User: The target is the coenzyme PQQ biosynthesis protein PqqD from Chthonomonas.

Target sequence: MSSNSLPLNAIPILSSYARLQQDRVTGKMVLVYPEGVLLLNETASAVLKLCDGYTDLATICSKLCEQYSASAESLIADVQAYLHRLHQRNLIIFEDEPPSSDQNRQ

Starting binder: GFNIEVENLKEGKAFYIKVKKDGSPKPEETLKKLVEKIKSAKEPVVIIVEGETDEEAEEAFRLVKRILSENLSKNVLKAVKIYIELP

This is the structural model for those sequences.
Amino acid sequence: MSSNSLPLNAIPILSSYARLQQDRVTGKMVLVYPEGVLLLNETASAVLKLCDGYTDLATICSKLCEQYSASAESLIADVQAYLHRLHQRNLIIFEDEPPSSDQNRQ
Amino acid sequence: GFNIEVENLKEGKAFYIKVKKDGSPKPEETLKKLVEKIKSAKEPVVIIVEGETDEEAEEAFRLVKRILSENLSKNVLKAVKIYIELP
């Protein structure tokens, strides 16, 4: 891996122990996990809603560019940094992670 | 130490709890004062915990949650929302 940048063909998915919720009383979007509950701004929410294991980073960024007036390069970098930060905390995994070489296909 | 700021919402109050690096008094003492403010509130309460790093914010979140759970009834605690806001 060069430079810590996530490849644009990476496909992010929320870890199985994290989930998105909208607080019914406050209307705020949050990410719930065992160590806490993260308050999400509008951009973070939009990114995480697309972390479904089927949408690659290029497509996520393309959809977000339609919603925001930032340059594509700036938006891509922000999304890459954000997802990398969440991946370091095990809140995001990537679908293309290779399976174990001893895959149990019995 | 913790620094607590209060913002009045349309329906309720938000307490913003920021972690300080300095040698302030134990954060538990400050959080017990927060407990008293929550007990006297007649309205919904939102607690937003911040730190300078993700790890500090998560540690502060756990401490806030522990102190509130030890000092508030379950009914009052259910009405309190506690969030982490990352830097």
């Amino acid at each position: 891996m060069s430079s810590n940048s996530l490849p644009l063909n990476a496909i992010p998915i929320l870890s199985s122990y994290a989930r998105l919720q909208q607080d019914r009383v406050t209307g705020k979007m949050v990410l719930v996990y065992p160590e806490g509950v993260l308050l999400l701004n509008e951009t973070a929410s939009a990114v995480l809603k697309l972390c479904d294991g089927y949408t690659d980073l290029a497509t996520i960024c393309s959809k977000l560019c339609e919603q925001y007036s930032a340059s594509a390069e700036s938006l891509i970098a922000d999304v890459q940094a954000y997802l990398h930060r969440l991946h370091q905390r095990n809140l995001i995994i990537f679908e293309d992670e290779p399976p174990s070489s001893d895959q149990n296909r019995q | 130490g913790f620094n607590i700021e209060v913002e009045n919402l349309k329906e309720g109050k938000a307490f913003y709890i920021k972690v300080k690096k300095d040698g302030s008094p134990k954060p538990e003492e400050t959080l017990k004062k927060l407990v008293e403010k929550i007990k006297s509130a007649k309205e919904p309460v939102v607690i937003i915990v911040e730190g300078e790093t993700d790890e500090e914010a998560e540690e502060a979140f756990r401490l806030v949650k522990r102190i509130l759970s030890e000092n508030l009834s379950k009914n009052v605690l259910k009405a309190v929302k506690i969030y982490i806001e990352l830097p």

Every effect on binding described here comes from computational scoring of predicted structures, with nothing measured in an experiment.

What does K81S do to the starting binder?

Expert: The mutant scores about level with the starting design, which remains the reference. On the binder's fourth strand, K81 lies against target D23 and forms a salt bridge with it. Serine makes a hydrogen bond to D23 instead, so a neutral polar partner seems adequate here.

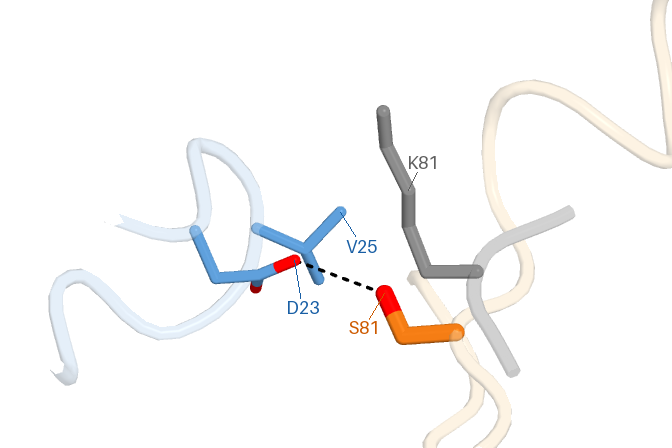
K81S is shown near target D23 and V25, with the old side chain gray, the new one orange and target residues blue. These views use one predicted model apiece and draw its polar contacts as dashes; some don't hold up in repeat predictions, and the text doesn't count them.

User: What about I48S/E58L/I84L?

Expert: Computed binding goes down sharply. In the reference, binder I48 grazes target L39, while binder E58 hydrogen-bonds to target Y33 and forms a salt bridge with target R89. Binder I84 pairs its backbone with target V37 and L39 and rests against L38. The mutant cannot be placed with confidence, and the loss cannot be assigned to any one change.

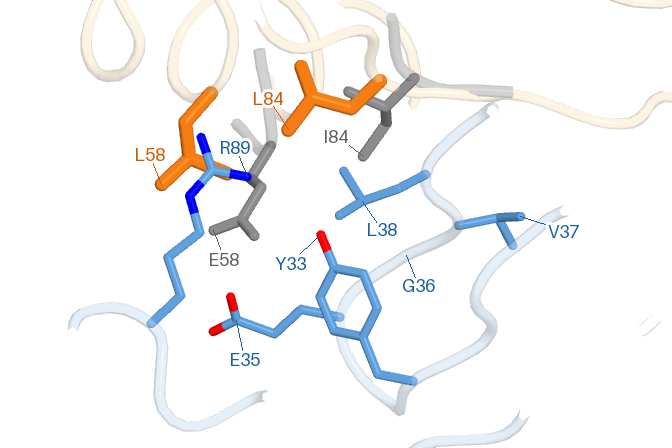
I84L and E58L are shown with target Y33, E35, G36, V37, L38 and R89.

User: How does D54G fare?

Expert: Computed binding is essentially unchanged. D54, in the binder's second helix, forms salt bridges with target R85 and R89, whereas glycine only brushes R89. Those bridges apparently add little, perhaps because water competes well for the charges. The reference keeps D54.

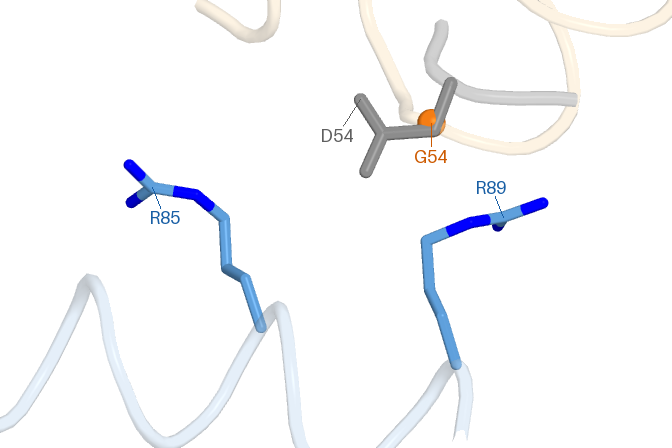
D54G is shown beside target R85 and R89.

User: And E55K, next along that helix?

Expert: It scores about the same as the reference and is not kept. Neither glutamate nor lysine makes a lasting contact with the target, which probably explains why reversing the charge matters so little.

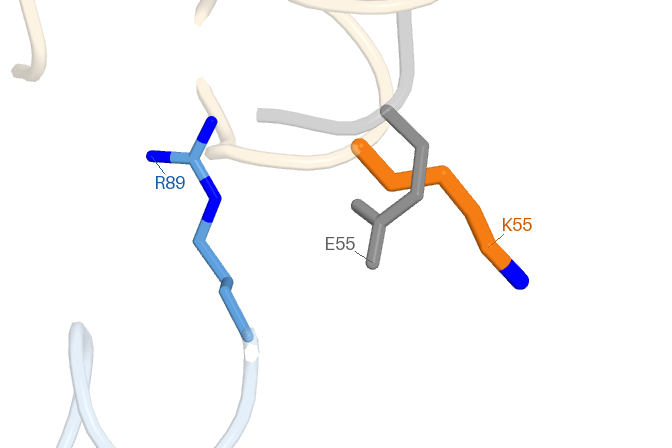
E55K is shown with target R89.

User: What happens with I84A?

Expert: This mutant scores below the reference. Alanine preserves the backbone hydrogen bonds that join the binder's fourth strand to target V37 and L39, but loses isoleucine's contact with target L38. The strand pairing appears to benefit from a hydrophobic side chain large enough to reach that leucine.

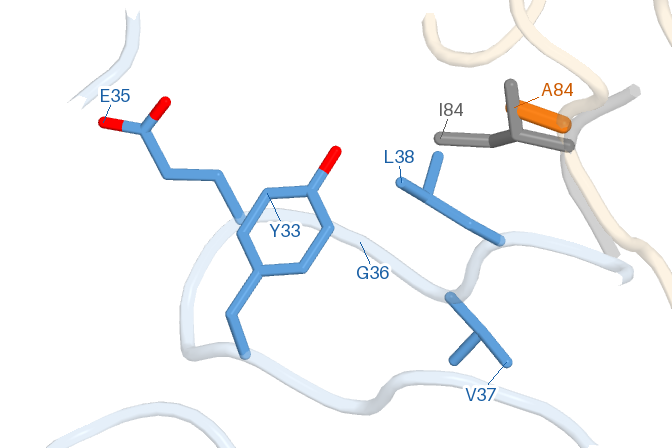
I84A is shown with target Y33 and the stretch from E35 to L38.

User: How does V46M compare?

Expert: Computed binding goes up, and this mutant becomes the reference. V46, on the binder's third strand, hardly reaches target T26. The longer, flexible methionine settles against target T26 and K28, plausibly covering the nonpolar parts of those side chains. Elsewhere, binder E58 gains a contact with target E35.

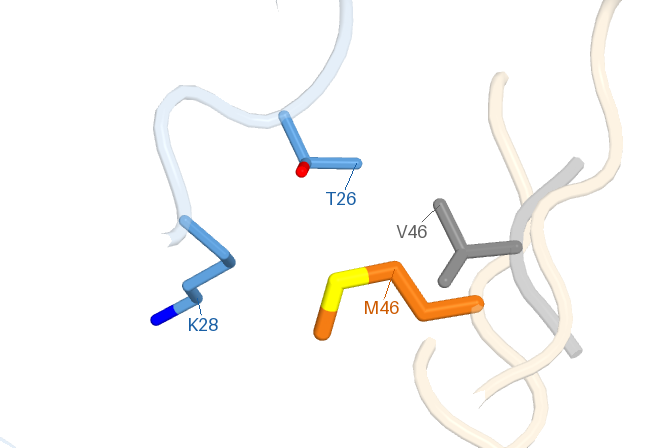
V46M is shown beside target T26 and K28.

User: With M46 in place, what does E58S do?

Expert: It scores far below the reference. From the second helix, binder E58 lies against target Y33 and E35, hydrogen-bonds to Y33 and pairs its charge with target R89. Serine offers only a hydrogen bond to R89. Binder M46, K81 and Y83 also lose contacts, suggesting that the glutamate helps seat the whole binder.

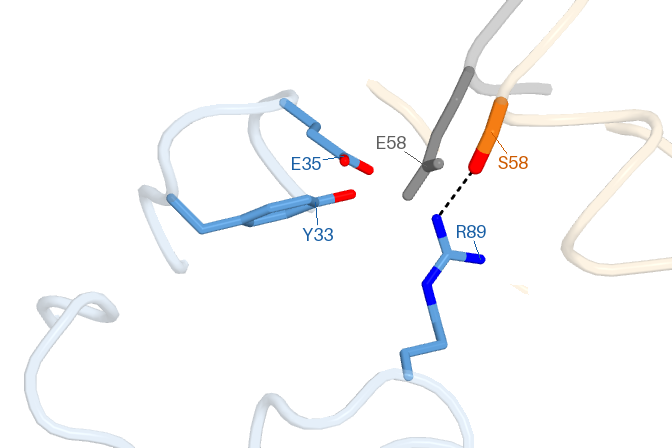
E58S is shown with target Y33, E35 and R89.

User: What is the result for Y83S?

Expert: Computed binding drops steeply. Binder Y83 extends from the fourth strand over target V30, V37 and L39, and hydrogen-bonds to target D23 and T26. No reliable bound arrangement emerges with serine, which has a hydroxyl but is presumably too small to cover that hydrophobic patch.

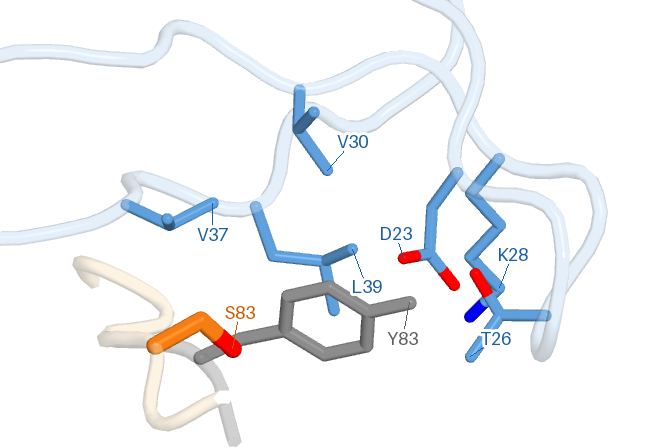
Y83S is shown with target D23, T26, K28, V30, V37 and L39.

User: And for F61K?

Expert: The mutant scores well below the reference. F61, in the binder's second helix, rests on target G36, where the absence of a side chain lets a ring approach the backbone. The lysine mutant's placement is uncertain, but putting a charge in that close contact is a likely cost.

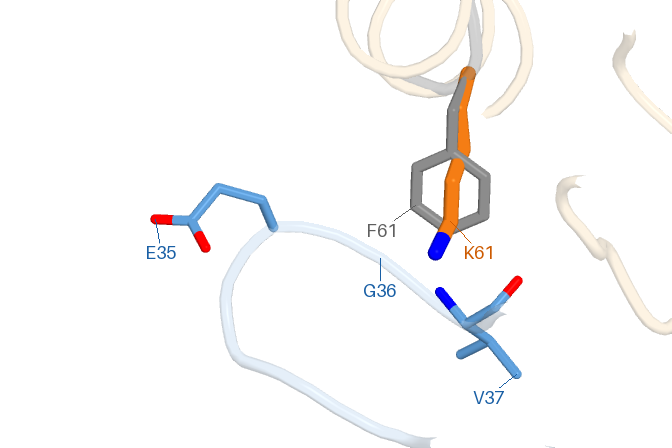
F61K is laid onto the reference's pose, near target E35, G36 and V37.

User: What does I84R do?

Expert: Computed binding goes down a long way. Binder I84 combines strand pairing with a nonpolar contact to target L38, and with arginine there is no dependable model of the complex. A long, charged side chain probably fits poorly against the leucine and may disturb the pairing too.

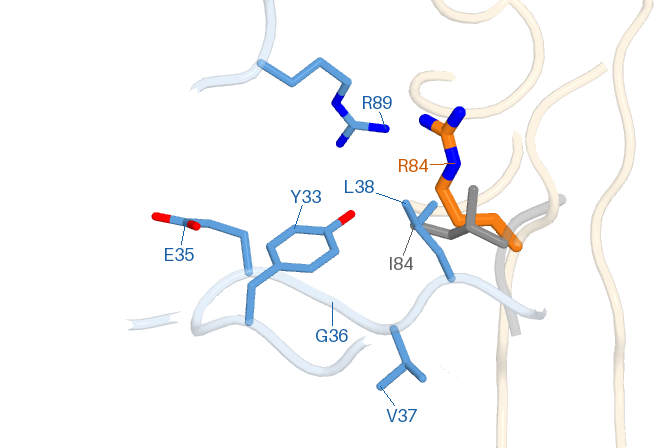
I84R is shown with target Y33, E35, G36, V37, L38 and R89.

User: How about E58Q?

Expert: It scores below the reference. Glutamine retains the hydrogen bond to target Y33 and makes others to target R89 and the backbone of target E35, but the salt bridge is gone. Together with the larger loss for serine, this suggests that both reach and negative charge matter at binder position 58.

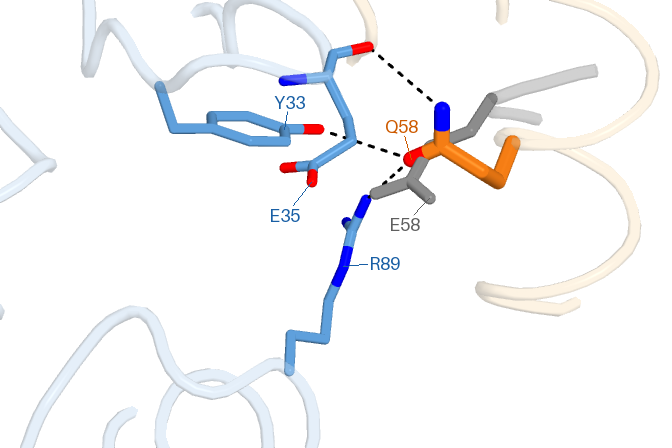
E58Q is shown among target Y33, E35 and R89.

User: What comes of L86M in the binder?

Expert: This mutant scores above the reference and replaces it, carrying V46M along. In the loop at the binder's end, leucine contacts target L38 and R85. Methionine keeps both and also reaches target Y82, so its longer, unbranched chain seems to fit better between the target's strand and helix.

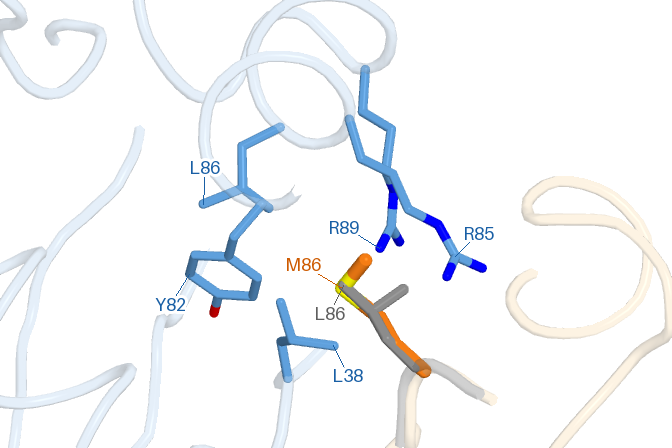
Binder change L86M is shown with target L38, Y82, R85, L86 and R89.

User: What about L9V?

Expert: Computed binding holds steady, and the reference keeps L9. This position on the binder's first strand has no persistent contact with the target as either leucine or valine.

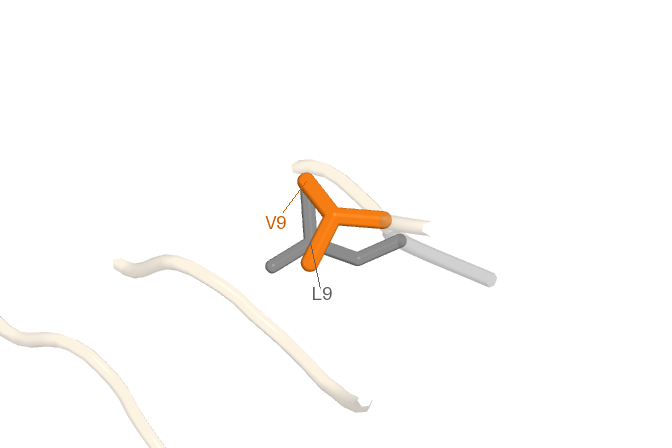
L9V is shown, with no target residue close enough to be drawn.

User: How does D54E/K78E/Y83I fare?

Expert: It scores far below the reference. Binder D54 normally pairs with target R85 and R89, binder K78 has no stable contact, and binder Y83 covers the patch around target V30, V37 and L39. The mutant has no trustworthy pose. Given Y83S, losing the aromatic ring is a reasonable suspect, although the three changes are not separated.

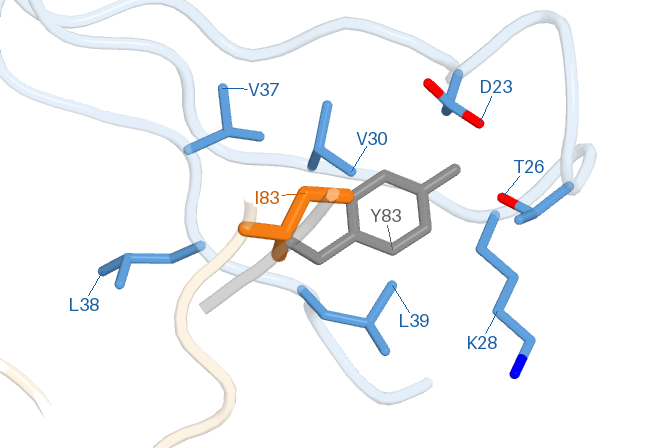
Y83I is shown with target D23, T26, K28, V30 and V37 to L39.

User: And Y16K/A79R/K81R?

Expert: Computed binding goes up, so all three changes join M46 and M86 in the reference. Binder position 16 makes no steady contact before or after, while R79, in the third helix, newly grazes target V25. Binder R81 does what lysine does, lying against target D23, V25 and T26 with a salt bridge to D23.

Nearby, binder P44 gains a contact with target V25 and binder Y83 with target D23, while binder M46 loses target T26. A subtle resettling around this target loop may help, but no single change can take the credit.

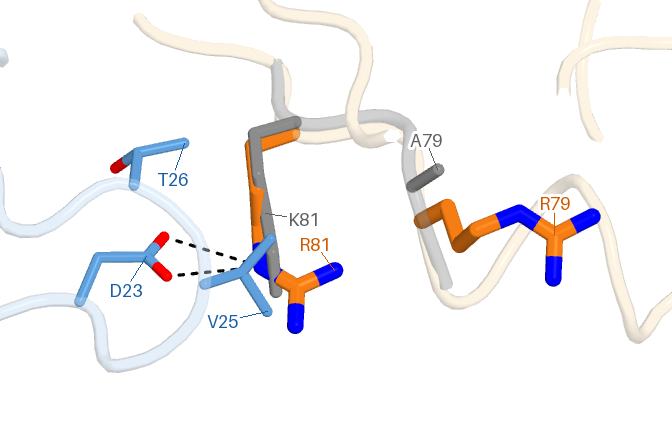
K81R and A79R are shown beside target D23, V25 and T26.

User: What happens with E59K/Y83F/E85Q?

Expert: The mutant scores on a par with the reference and is not carried forward. Binder F83 loses tyrosine's hydrogen bonds to target D23 and T26 but still covers target V30, V37 and L39. Binder position 59 makes no steady contact, and position 85 only skims target L39 either way.

The ring thus seems more important than its hydroxyl, though other shifts could mask a cost: target E35 gains a salt bridge with binder R62 while also coming near the like charge of binder E58.

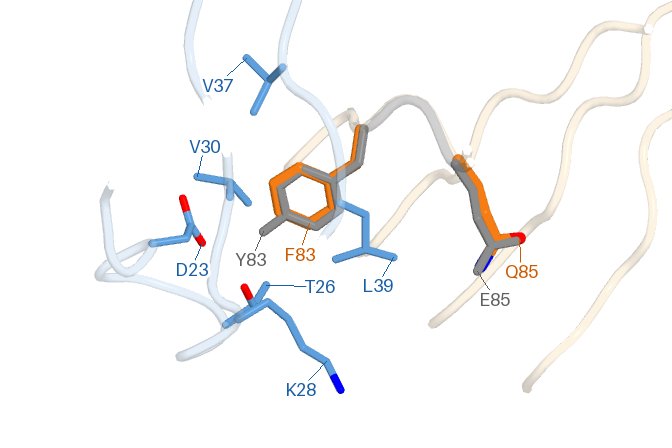
Y83F and E85Q are shown with target D23, T26, K28, V30, V37 and L39.

User: What does K78L/R79W/R81V do?

Expert: Computed binding falls heavily. In the reference, binder K78 and R79 lightly touch target V25, and binder R81 pairs with target D23. With all three hydrophobic, the binder's position is unresolved. Leaving D23 without a polar partner at position 81 may contribute, but that change is not tested alone.

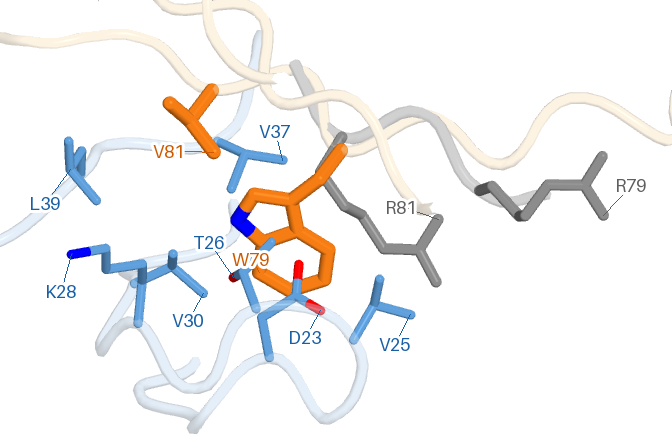
R81V and R79W are laid onto the reference's pose, with target residues including D23, V25 and T26.

User: How does R79K/Y83F/I84T compare?

Expert: It scores below the reference. Binder K79 loses the faint contact with target V25, and binder F83 again keeps the hydrophobic coverage without the hydrogen bonds. Binder T84 maintains the strand pairing and adds a hydrogen bond to the backbone of target V37, yet no longer rests on target L38. The resemblance to I84A points to that lost contact, without proving it responsible.

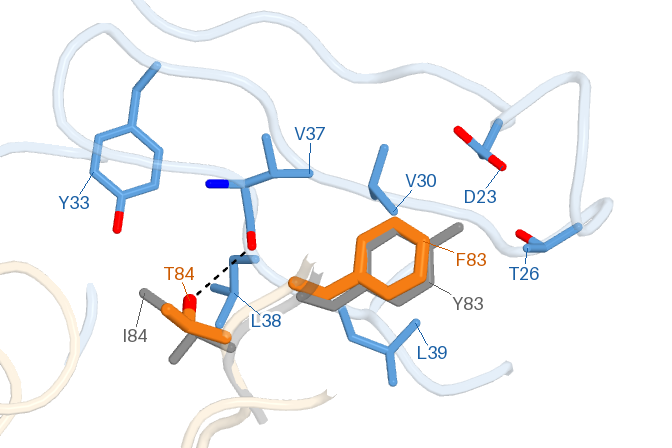
Y83F and I84T are shown with target D23, T26, V30, Y33 and V37 to L39.

User: And D54E/R81F/E85F?

Expert: Computed binding goes down by a large margin. Binder E54 still touches target R89 but without the salt bridge, and binder F81 keeps only target V25, giving up D23 and T26. Binder F85 now lies against target L39, while binder P44, M46 and I48 all lose contacts. Since D54G is tolerated, the new rings are the likelier cause, though their effects cannot be separated.

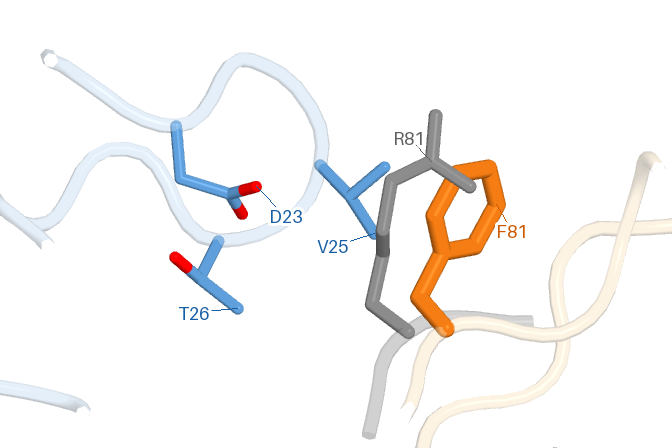
R81F is shown beside target D23, V25 and T26.

User: Which design is best overall, and what does this target want from a binder?

Expert: The best carries Y16K/V46M/A79R/K81R/L86M. It scores far above the starting design, and its interface is predicted with confidence.

Final binder: GFNIEVENLKEGKAFKIKVKKDGSPKPEETLKKLVEKIKSAKEPVMIIVEGETDEEAEEAFRLVKRILSENLSKNVLKRVRIYIEMP

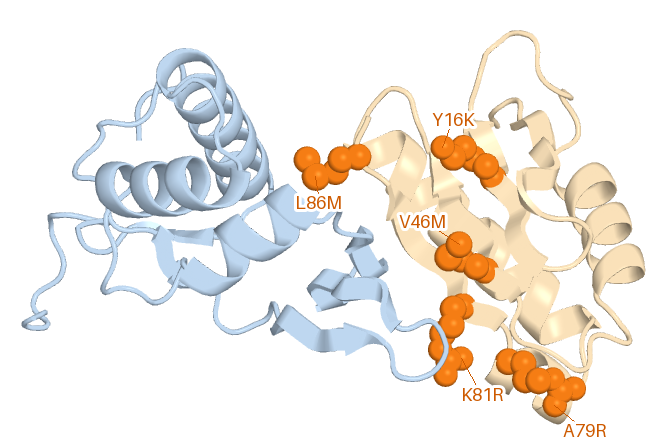
The whole final complex is shown with the target pale blue, the binder pale orange and side chains that differ from the start as orange spheres.

The predictions favor a binder strand that pairs its backbone with target V37 and L39. On that strand, position 84 is best served by isoleucine against target L38, and position 83 by an aromatic ring over target V30, V37 and L39. Position 81 appears to need a polar partner for target D23: arginine is in the best design, while lysine and serine score alike.

From the binder's second helix, the predictions favor F61 against target G36 and V37, and a glutamate at 58 reaching both target Y33 and R89. Around this core, methionine raises computed binding at binder position 46, beside target K28, and at position 86, which in the final design meets target L38, Y82, R85 and L86. Binder positions 9, 54 and 55 tolerate the single changes tried.

The changes to avoid, by these predictions, are removing the ring at 83, putting a positive charge at 61 or 84, shrinking 84, and shortening or neutralizing E58. Hydrophobic residues at 81 also look unfavorable, although that evidence comes only from combined changes.